The target is the host attachment protein from Campylobacterales, possibly a single domain of it.

Target sequence: MKVGNIVILANLGELKVYEAMPRDLEAEAGLKPTNVKLDLVDEKCYSESHKKLHEMLTDQAGRFKGGSQGRGTFTQGSIGEKHTIEQEIEEDVLRELAKDISDIIIQKSAPAYLALPDMVCKRIVERISPDAKAKVVKTIEKDLIKVNKTELPDQF

Starting minibinder sequence: SNKEKIRAMLLDQIEDVRSRIKWYTKAIEKLKEGEMSKEDEELVKFILEVIEEKKERLEKLIKKLLA

The predicted pose of the binder on its target:
Amino acid sequence: MKVGNIVILANLGELKVYEAMPRDLEAEAGLKPTNVKLDLVDEKCYSESHKKLHEMLTDQAGRFKGGSQGRGTFTQGSIGEKHTIEQEIEEDVLRELAKDISDIIIQKSAPAYLALPDMVCKRIVERISPDAKAKVVKTIEKDLIKVNKTELPDQF
Amino acid sequence: SNKEKIRAMLLDQIEDVRSRIKWYTKAIEKLKEGEMSKEDEELVKFILEVIEEKKERLEKLIKKLLA
């Protein structure tokens, strides 16, 4: 990564944006543009419902795997609507995060490095707007939210 | 301008949040039209929490737009 690039870390509960700044005078002068330090420039905390939805997604996957129901007694309104509603909530959470990431990349107008949890990374990246996706240099499937900023450059 | 881009992004987010609230409200109405199991009652309660959180987000977005 180079001076002026951004790093976006996210999971379903939190989003952090770092900017690559020059580490020394040579980097500032453009002589060593890869000698960077990361400064936190923005962050967002998502609601408890996003965290609850993540738990539901994990439990739903285990529940479907373990259940065999040859004969349901559910009405179409309860089963069909519940499953559809849960899918829409799941989609809404992923779309909201992808939209926030897209808007940040477009607003900063800079090459971006992205780190997202492996469970949702593919689904979020596919929902990033084409203009924002064109600025994504590298994506890694890790939740780096709690990683110290001094160790972040080594992750990419 | 960058300020105009931010304003457009806020307006788009506001419209999206309003649309999501409307959809979830209709989902609750649809669940209540049928026979409601205990699981359906718990789902309605959860959707109401999601609606409330989106209303709070909507309020924050509107405040940002007007600032």
């Amino acid at each position: 990564m180079k001076v002026g690039n951004i790093v976006i870390l996210a999971n379903l509960g939190e989003l952090k944006v770092y900017e690559a700044m020059p580490r020394d005078l040579e980097a500032e002068a453009g002589l060593k543009p890869t000698n960077v330090k990361l400064d936190l420039v923005d962050e967002k905390c998502y609601s408890e419902s996003h965290k609850k939805l993540h738990e539901m997604l994990t439990d739903q996957a285990g529940r479907f795997k373990g259940g065999s129901q040859g004969r349901g007694t559910f009405t179409q309104g309860s089963i069909g609507e519940k499953h559809t509603i849960e899918q829409e909530i799941e989609e809404d959470v992923l779309r909201e995060l992808a939209k926030d990431i897209s808007d940040i990349i477009i607003q900063k107008s800079a090459p971006a490095y992205l780190a997202l949890p492996d469970m949702v990374c593919k689904r979020i990246v596919e929902r990033i707007s084409p203009d924002a996706k064109a600025k994504v240099v590298k994506t890694i499937e890790k939740d780096l939210i709690k990683v110290n900023k001094t160790e972040l450059p080594d992750q990419f | 301008s960058n300020k105009e881009k931010i304003r457009a992004m806020l307006l788009d987010q506001i419209e999206d949040v309003r649309s999501r609230i409307k959809w979830y409200t209709k989902a609750i109405e649809k669940l209540k039209e049928g026979e409601m199991s205990k699981e359906d009652e718990e789902l309605v309660k959860f959707i109401l929490e999601v609606i409330e959180e989106k209303k709070e987000r909507l309020e924050k977005l509107i405040k940002k737009l007007l600032a």

All structures, and all verdicts on whether binding rises, falls or holds, are computed rather than measured.

## Mutant 1: R20D+K54R

Is R20D+K54R predicted to bind worse than the starting design, our first baseline? Yes, far worse. In the baseline, binder Arg20 forms a salt bridge with target Asp92, and binder Lys54 bridges to target Asp92 and Glu96. The mutant cannot be placed reliably on the target. An aspartate facing Asp92 probably turns attraction into repulsion, though the bulkier Arg54 in the binder may contribute too.

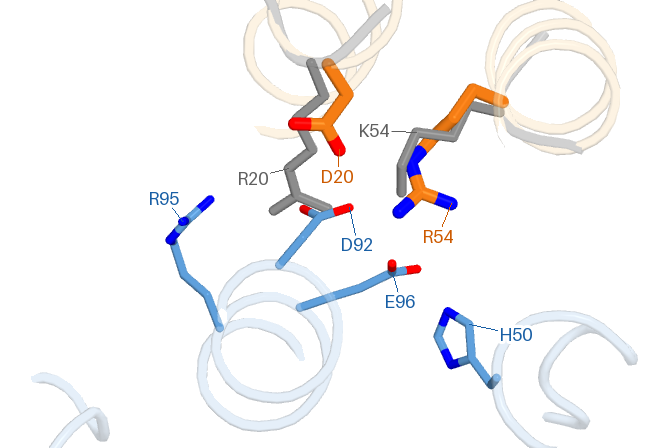
R20D+K54R is laid onto the baseline pose, with old side chains gray, new ones orange, and target His50, Asp92, Arg95 and Glu96 blue. Only one of the repeated predictions is pictured each time, with dashes for its possible hydrogen bonds; a bond that most other predictions lack is treated as absent in the text.

## Mutant 2: Q13H+R57H

Is predicted binding preserved, improved or reduced following Q13H+R57H? Preserved. Binder His13 keeps the glutamine's hydrogen bond to target Asp103 and also rests against target Lys99. Binder His57 gives up the arginine's salt bridges to target Glu96 and Asp100 but hydrogen-bonds to Glu96, which may partly compensate. A tie leaves the baseline unchanged.

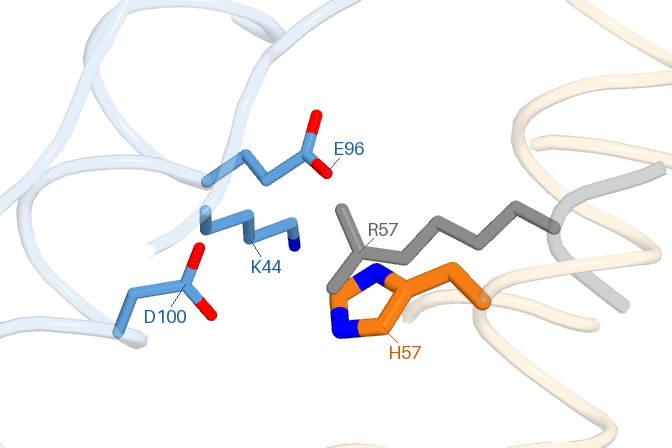
R57H is shown with target Lys44, Glu96 and Asp100.

## Mutant 3: R20K+E53S

Judge R20K+E53S: does modelled binding drop? No, it holds steady. Binder Lys20 retains the positive charge and the salt bridge to target Asp92. Binder Ser53 loses the glutamate's hydrogen bonds to target Ser47 and Ser49. The binder shifts, and a new salt bridge from its Asp40 to target Lys82 may offset that loss. Neither mutation is kept.

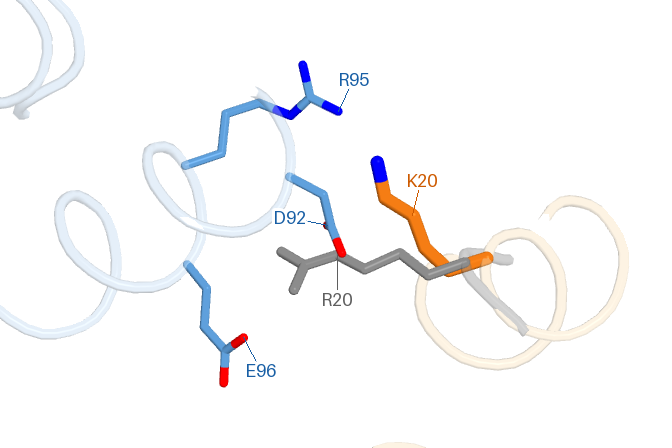
R20K is shown with target Asp92, Arg95 and Glu96.

## Mutant 4: R20K+L31Y

We need a binder at least as good as the baseline. Does R20K+L31Y clear that bar? No, it is predicted to fall short. Leu31, on the binder's first helix, lies against target Ile85 in the baseline, while the mutant's placement is uncertain. Since R20K is tolerated in mutant 3, suspicion falls on the tyrosine, whose larger ring may fit poorly there.

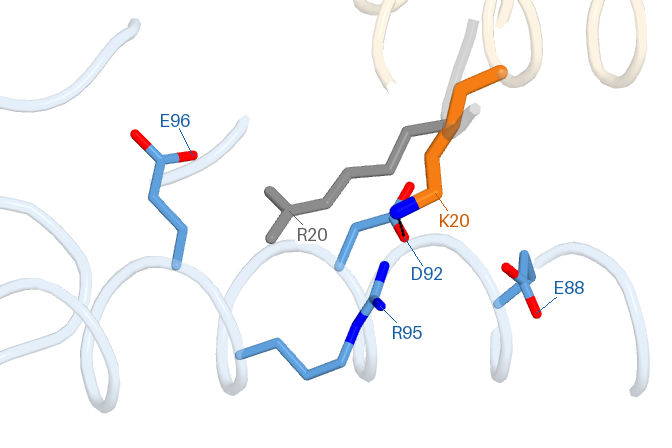
R20K appears beside target Glu88, Asp92, Arg95 and Glu96.

## Mutant 5: Y24W+E53K

Is Y24W+E53K expected to bind worse than the baseline? Yes, worse. Binder Tyr24 touches target Ile89 and hydrogen-bonds to target Asp92, while binder Glu53 hydrogen-bonds to target Ser47 and Ser49. No dependable pose emerges for the mutant. Tryptophan adds bulk and lacks the hydroxyl, and lysine's charged tip cannot accept hydrogen bonds, so either could be responsible.

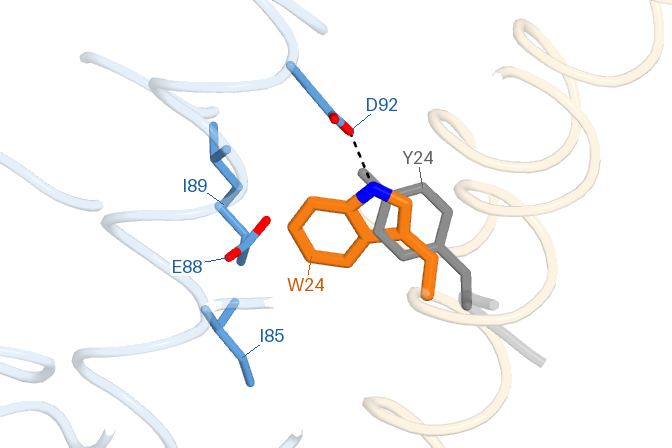
Y24W is shown with target Ile85, Glu88, Ile89 and Asp92.

## Mutant 6: Q13G+L31D

Does Q13G+L31D preserve, improve or reduce computed binding? It reduces it sharply. Binder Gln13 hydrogen-bonds to target Asp103, and binder Leu31 covers target Ile85. With no trustworthy model of the mutant complex, chemistry suggests two costs: glycine removes a side chain and tends to loosen helices, and aspartate puts a charge against a hydrophobic surface.

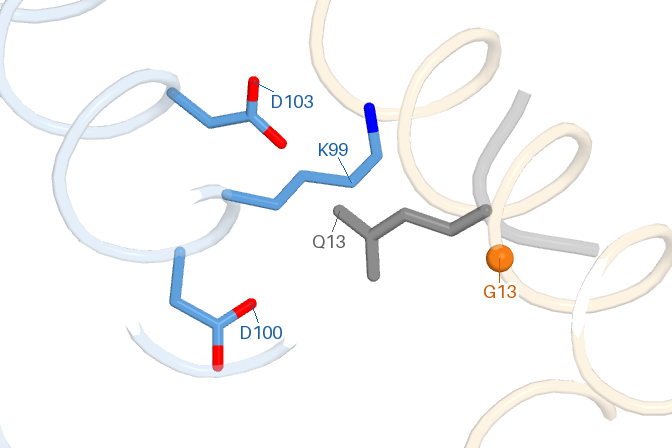
Q13G is laid onto the baseline pose near target Lys99, Asp100 and Asp103.

## Mutant 7: Y24F+F46M

Consider Y24F+F46M: does predicted binding drop? No, it stays level. Binder Phe24 loses the hydrogen bond to target Asp92, but its ring lies against target Glu88, Ile89 and Asp92. Binder Met46 touches target Lys52 and Ile89, just as the phenylalanine does. Nonpolar packing appears sufficient at both positions, and the baseline stays.

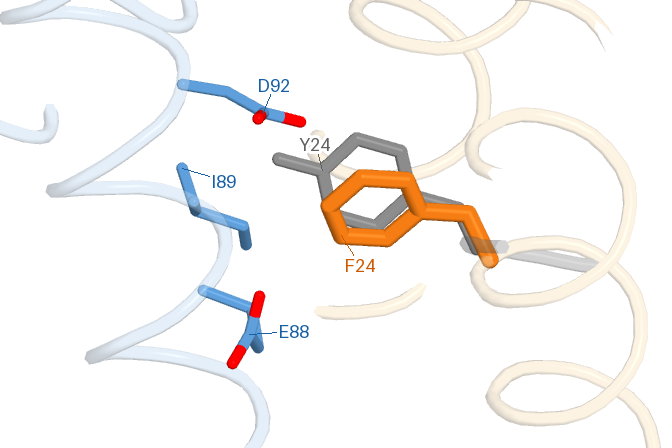
Y24F is shown with target Glu88, Ile89 and Asp92.

## Mutant 8: N2K+R57Y

Is N2K+R57Y at least as good as the baseline? Yes, it matches it in predicted binding. Binder Asn2 only grazes target Gln107, and the lysine finds no lasting partner. Binder Tyr57 trades the salt bridges to target Glu96 and Asp100 for packing against target Lys44, and the pose shifts. Removing a positive charge near Lys44 may help balance the trade. The mutations are not carried forward.

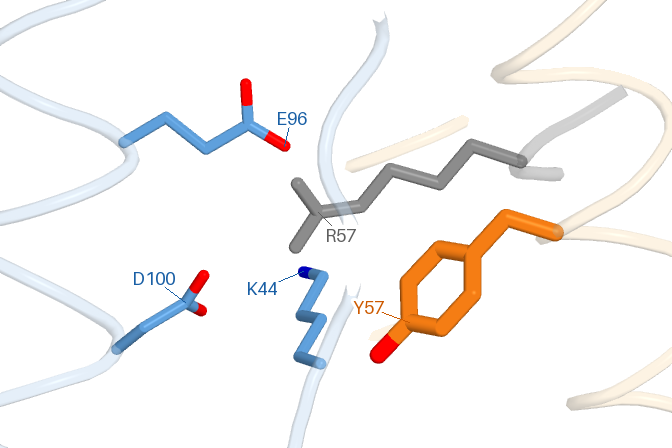
R57Y is shown with target Lys44, Glu96 and Asp100.

## Mutant 9: K55E+K64E

Is K55E+K64E worse than the baseline in modelled binding? No, they are comparable. Binder positions 55 and 64, on the second helix, make no persistent contact with the target before or after, which probably explains why two charge reversals matter so little. The baseline is unchanged.

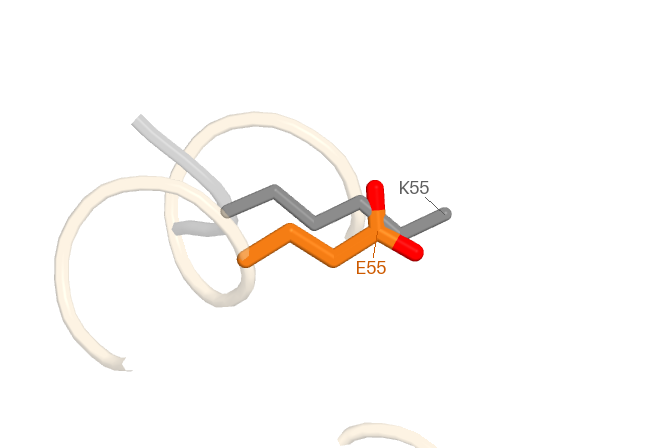
K55E is shown with no target residue close enough to draw.

## Mutant 10: D12E+K54G

Is expected binding preserved, improved or reduced after D12E+K54G? Reduced. Binder Asp12 pairs with target Lys99, and binder Lys54 with target Asp92 and Glu96. The mutant's pose is unresolved. Glutamate conserves the first charge, whereas glycine erases the second and may weaken the helix, making K54G the likelier cause.

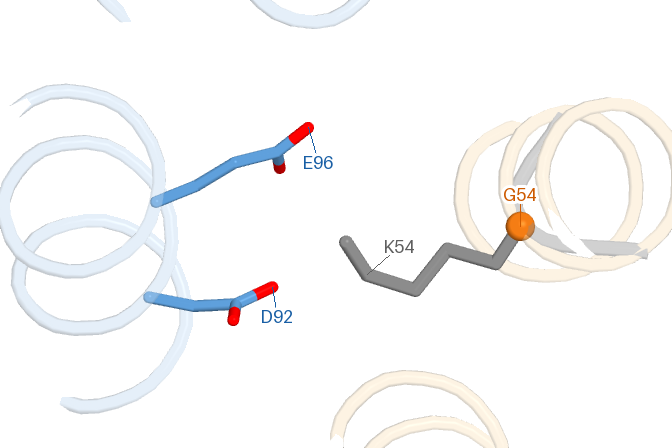
K54G is laid onto the baseline pose beside target Asp92 and Glu96.

## Mutant 11: Y24W+E53R

Judge Y24W+E53R: does computed binding drop? Yes, it drops. As in mutant 5, the mutations replace the binder's partners for target Ile89 and Asp92 and for target Ser47 and Ser49, and no reliable pose results. Arginine in place of lysine does not rescue the pair. Because both mutants contain Y24W, its effect cannot be separated from that of the positive charge.

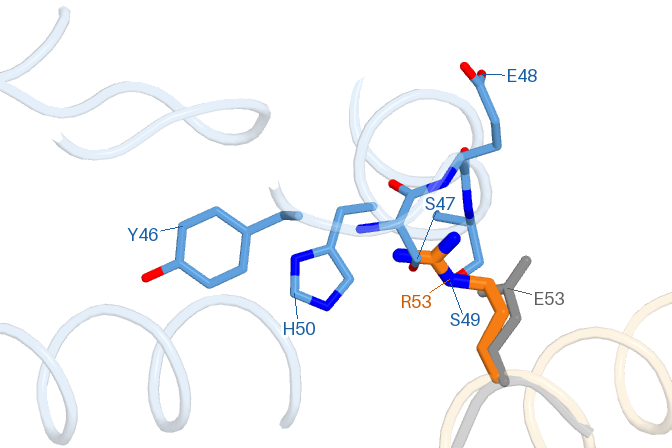
E53R is laid onto the baseline pose beside target Tyr46 through His50.

## Mutant 12: Y24K+I47V

Does Y24K+I47V meet the standard set by the baseline? No, its predicted binding falls short. Binder Tyr24 and Ile47 sit against target Ile89 and Ile85, respectively. The new contacts are uncertain, but swapping a ring for a charged chain and trimming isoleucine to valine could both leave this hydrophobic patch less well covered.

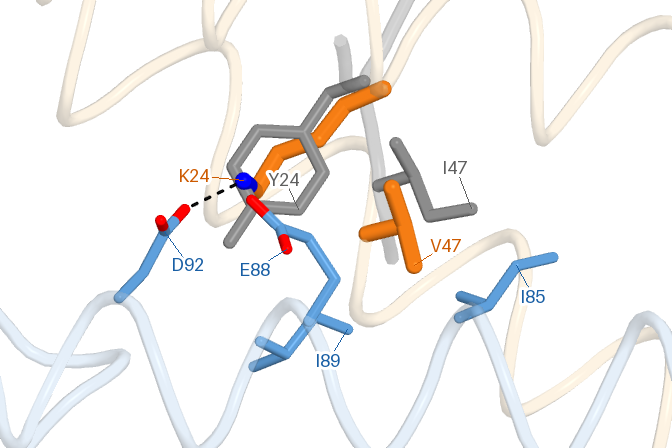
Y24K+I47V is shown with target Ile85, Glu88, Ile89 and Asp92.

## Mutant 13: E49D+E53H

Is E49D+E53H predicted to bind worse than the baseline? No, better, and it becomes the new baseline. Binder Glu49 forms a salt bridge with target Lys52. The shorter Asp49 instead hydrogen-bonds to target Ser47 and Ser49 and to the backbone of target Glu48 and Ser49. These residues lie where a target helix begins, a place whose exposed backbone NH groups generally suit a carboxylate.

Binder His53 gives up the glutamate's hydrogen bonds to those serines, nestles against target Tyr46, Ser47 and His50, and hydrogen-bonds to target Glu96. The pose shifts, pairing binder Asp40 with target Lys82 and separating binder Asp12 from target Lys99. The mutations may cooperate, one taking over the serines as the other finds new partners, but neither can be credited alone.

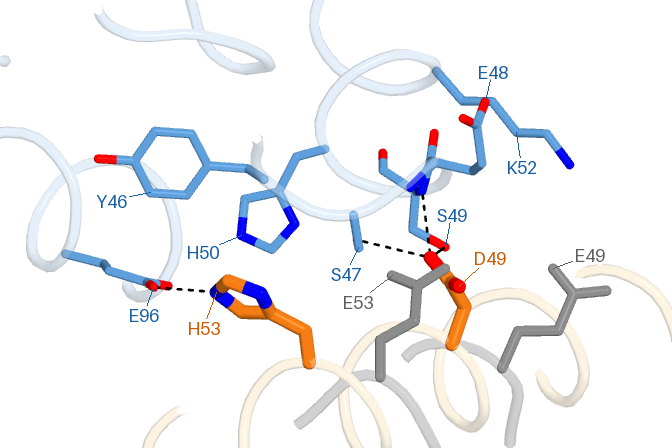
E49D+E53H is shown with target Tyr46 through His50, Lys52 and Glu96.

## Mutant 14: K38E+H53R

Does K38E+H53R preserve, improve or reduce the new baseline's modelled binding? It greatly reduces it. Binder Lys38 has no stable target partner, whereas binder His53 fits among target Tyr46, Ser47, His50 and Glu96. Although the mutant cannot be positioned with confidence, H53R is the likelier cause: a long, charged arginine may not fit where the compact ring does.

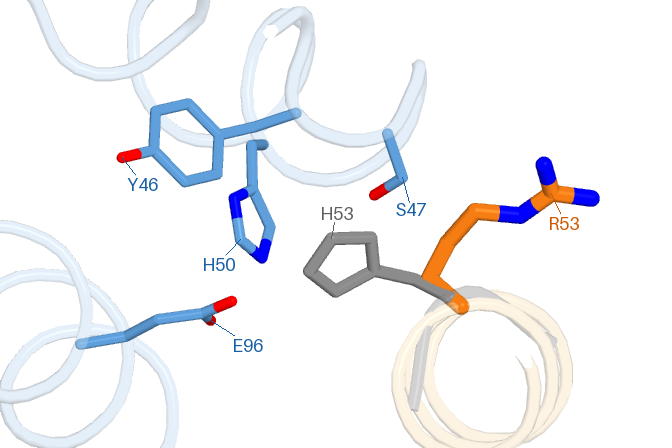
H53R is shown with target Tyr46, Ser47, His50 and Glu96.

## Mutant 15: L43I+R57N

Take L43I+R57N: does predicted binding drop? Yes, steeply. Binder Leu43 touches target Phe74 in this baseline, and the isoleucine touches target Lys82 instead. Binder Asn57 only brushes target Glu96, losing the arginine's salt bridges to target Glu96 and Asp100. Binder His53 also parts from target Tyr46.

Histidine and tyrosine are tolerated at binder position 57 in the starting design, so lost charge alone is an incomplete explanation. Asparagine may be too small to make substitute contacts, and L43I may share the blame.

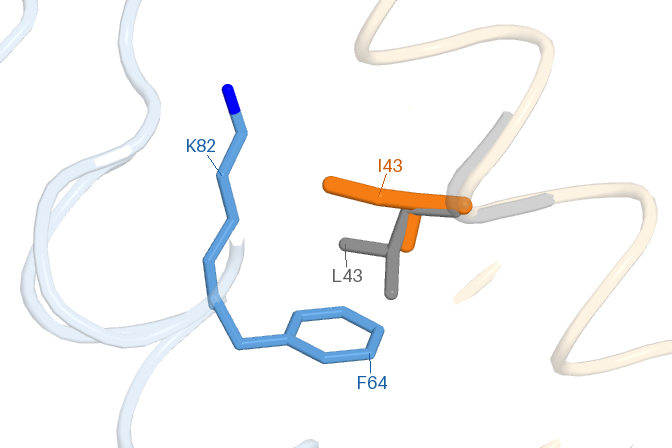
L43I is shown near target Phe64 and Lys82, with the old binder laid onto the new pose.

## Mutant 16: W23H+Y24F

We need to match the baseline or beat it. Does W23H+Y24F manage that? No, it is expected to bind less well. Binder Trp23 lies across target Ile85 and Glu88, whereas histidine hydrogen-bonds to Glu88 and loses the Ile85 contact. Binder Phe24 again replaces its hydrogen bond to target Asp92 with packing. Since Y24F is tolerated in mutant 7, losing the broad tryptophan ring seems the more likely cost.

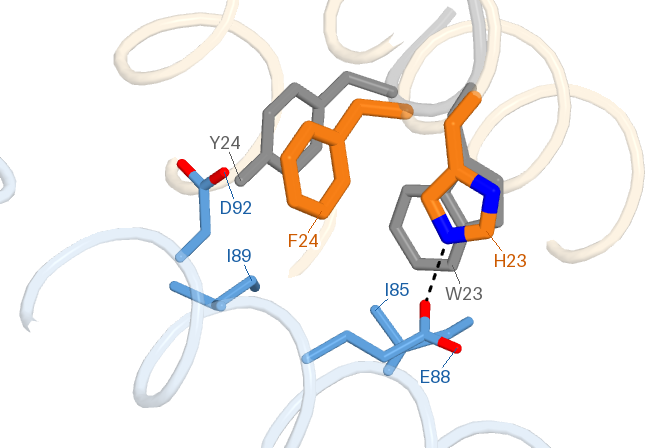
W23H+Y24F is shown with target Ile85, Glu88, Ile89 and Asp92.

## Mutant 17: K54N+R57G

Is K54N+R57G worse than the baseline in computed binding? Yes, much worse. Between them, binder Lys54 and Arg57 form salt bridges to target Asp92, Glu96 and Asp100. The mutant has no convincing pose. Removing both charges probably leaves this acidic stripe poorly matched, and glycine may also destabilize the binder's second helix.

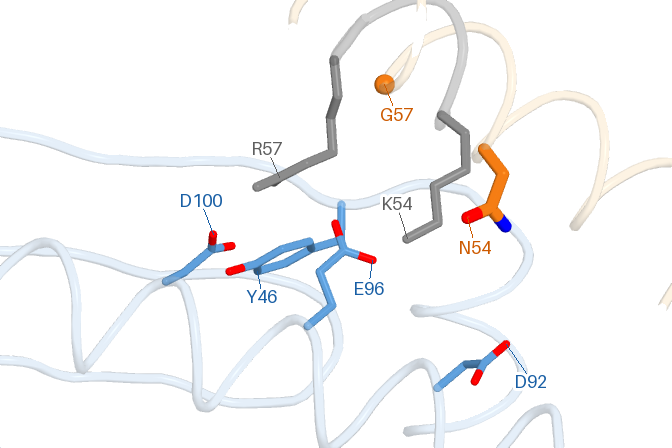
K54N+R57G is shown with target Tyr46, Asp92, Glu96 and Asp100.

## Mutant 18: K30L+V50I

Is predicted binding preserved, improved or reduced following K30L+V50I? Improved, and both mutations are kept. Binder Val50 hardly reaches target Ser49, while isoleucine, one carbon larger, settles against it. Binder Leu30 gives up the lysine's salt bridge to target Glu81 and has no steady partner. Elsewhere, binder Tyr24 gains packing against target Asp92, and binder Leu43 against target Lys82. A snugger fit at Ile50 is a plausible reason, but the binder's Leu30 could help in ways its contacts do not show.

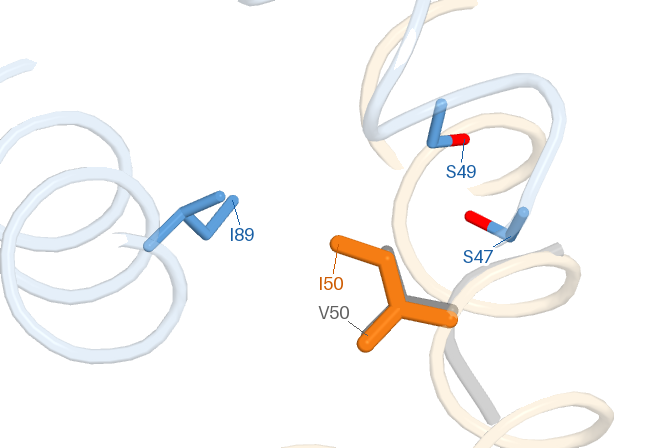
V50I is shown with target Ser47, Ser49 and Ile89.

## What the predictions favor

The best design is mutant 18, which carries K30L+E49D+V50I+E53H and is predicted to bind far better than the starting design.

Final sequence: SNKEKIRAMLLDQIEDVRSRIKWYTKAIELLKEGEMSKEDEELVKFILDIIEHKKERLEKLIKKLLA

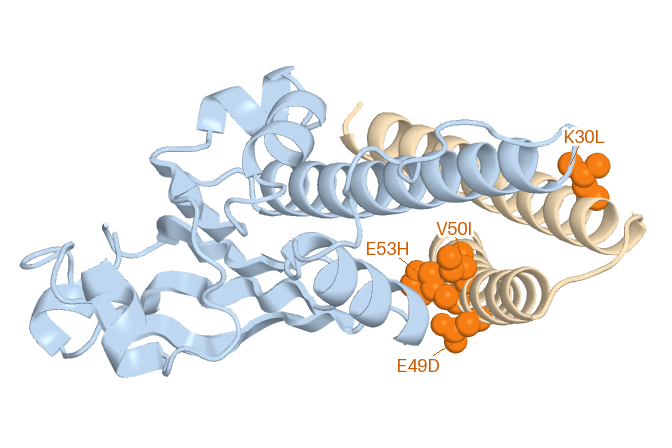
The final complex is shown with the target pale blue, the binder pale orange, and side chains that differ from the start as orange spheres.

Around target Tyr46 to His50, the predictions favor a close fit from the binder's second helix: a short carboxylate at Asp49, a branched hydrophobic side chain at Ile50, and a compact, hydrogen-bonding ring at His53. Opposite target Asp92, Glu96 and Asp100, they favor positive charge, supplied by binder Arg20, Lys54 and Arg57. In the starting design, lysine also serves at position 20, and histidine or tyrosine at 57.

Over and around target Ile85 and Ile89, they favor hydrophobic cover from binder Trp23, Tyr24, Ala27, Leu31, Phe46 and Ile47, with binder Leu43 nearby against target Lys82. Phenylalanine at 24 together with methionine at 46 is tolerated in the starting design.

Because every mutant carries two mutations, warnings about single binder positions remain inferences. The predictions argue against an acid at 20, a smaller polar ring at 23, tryptophan or lysine at 24, and tyrosine or aspartate at 31. On the second helix, they disfavor a long positive side chain at 53, replacing Lys54, and a small residue at 57.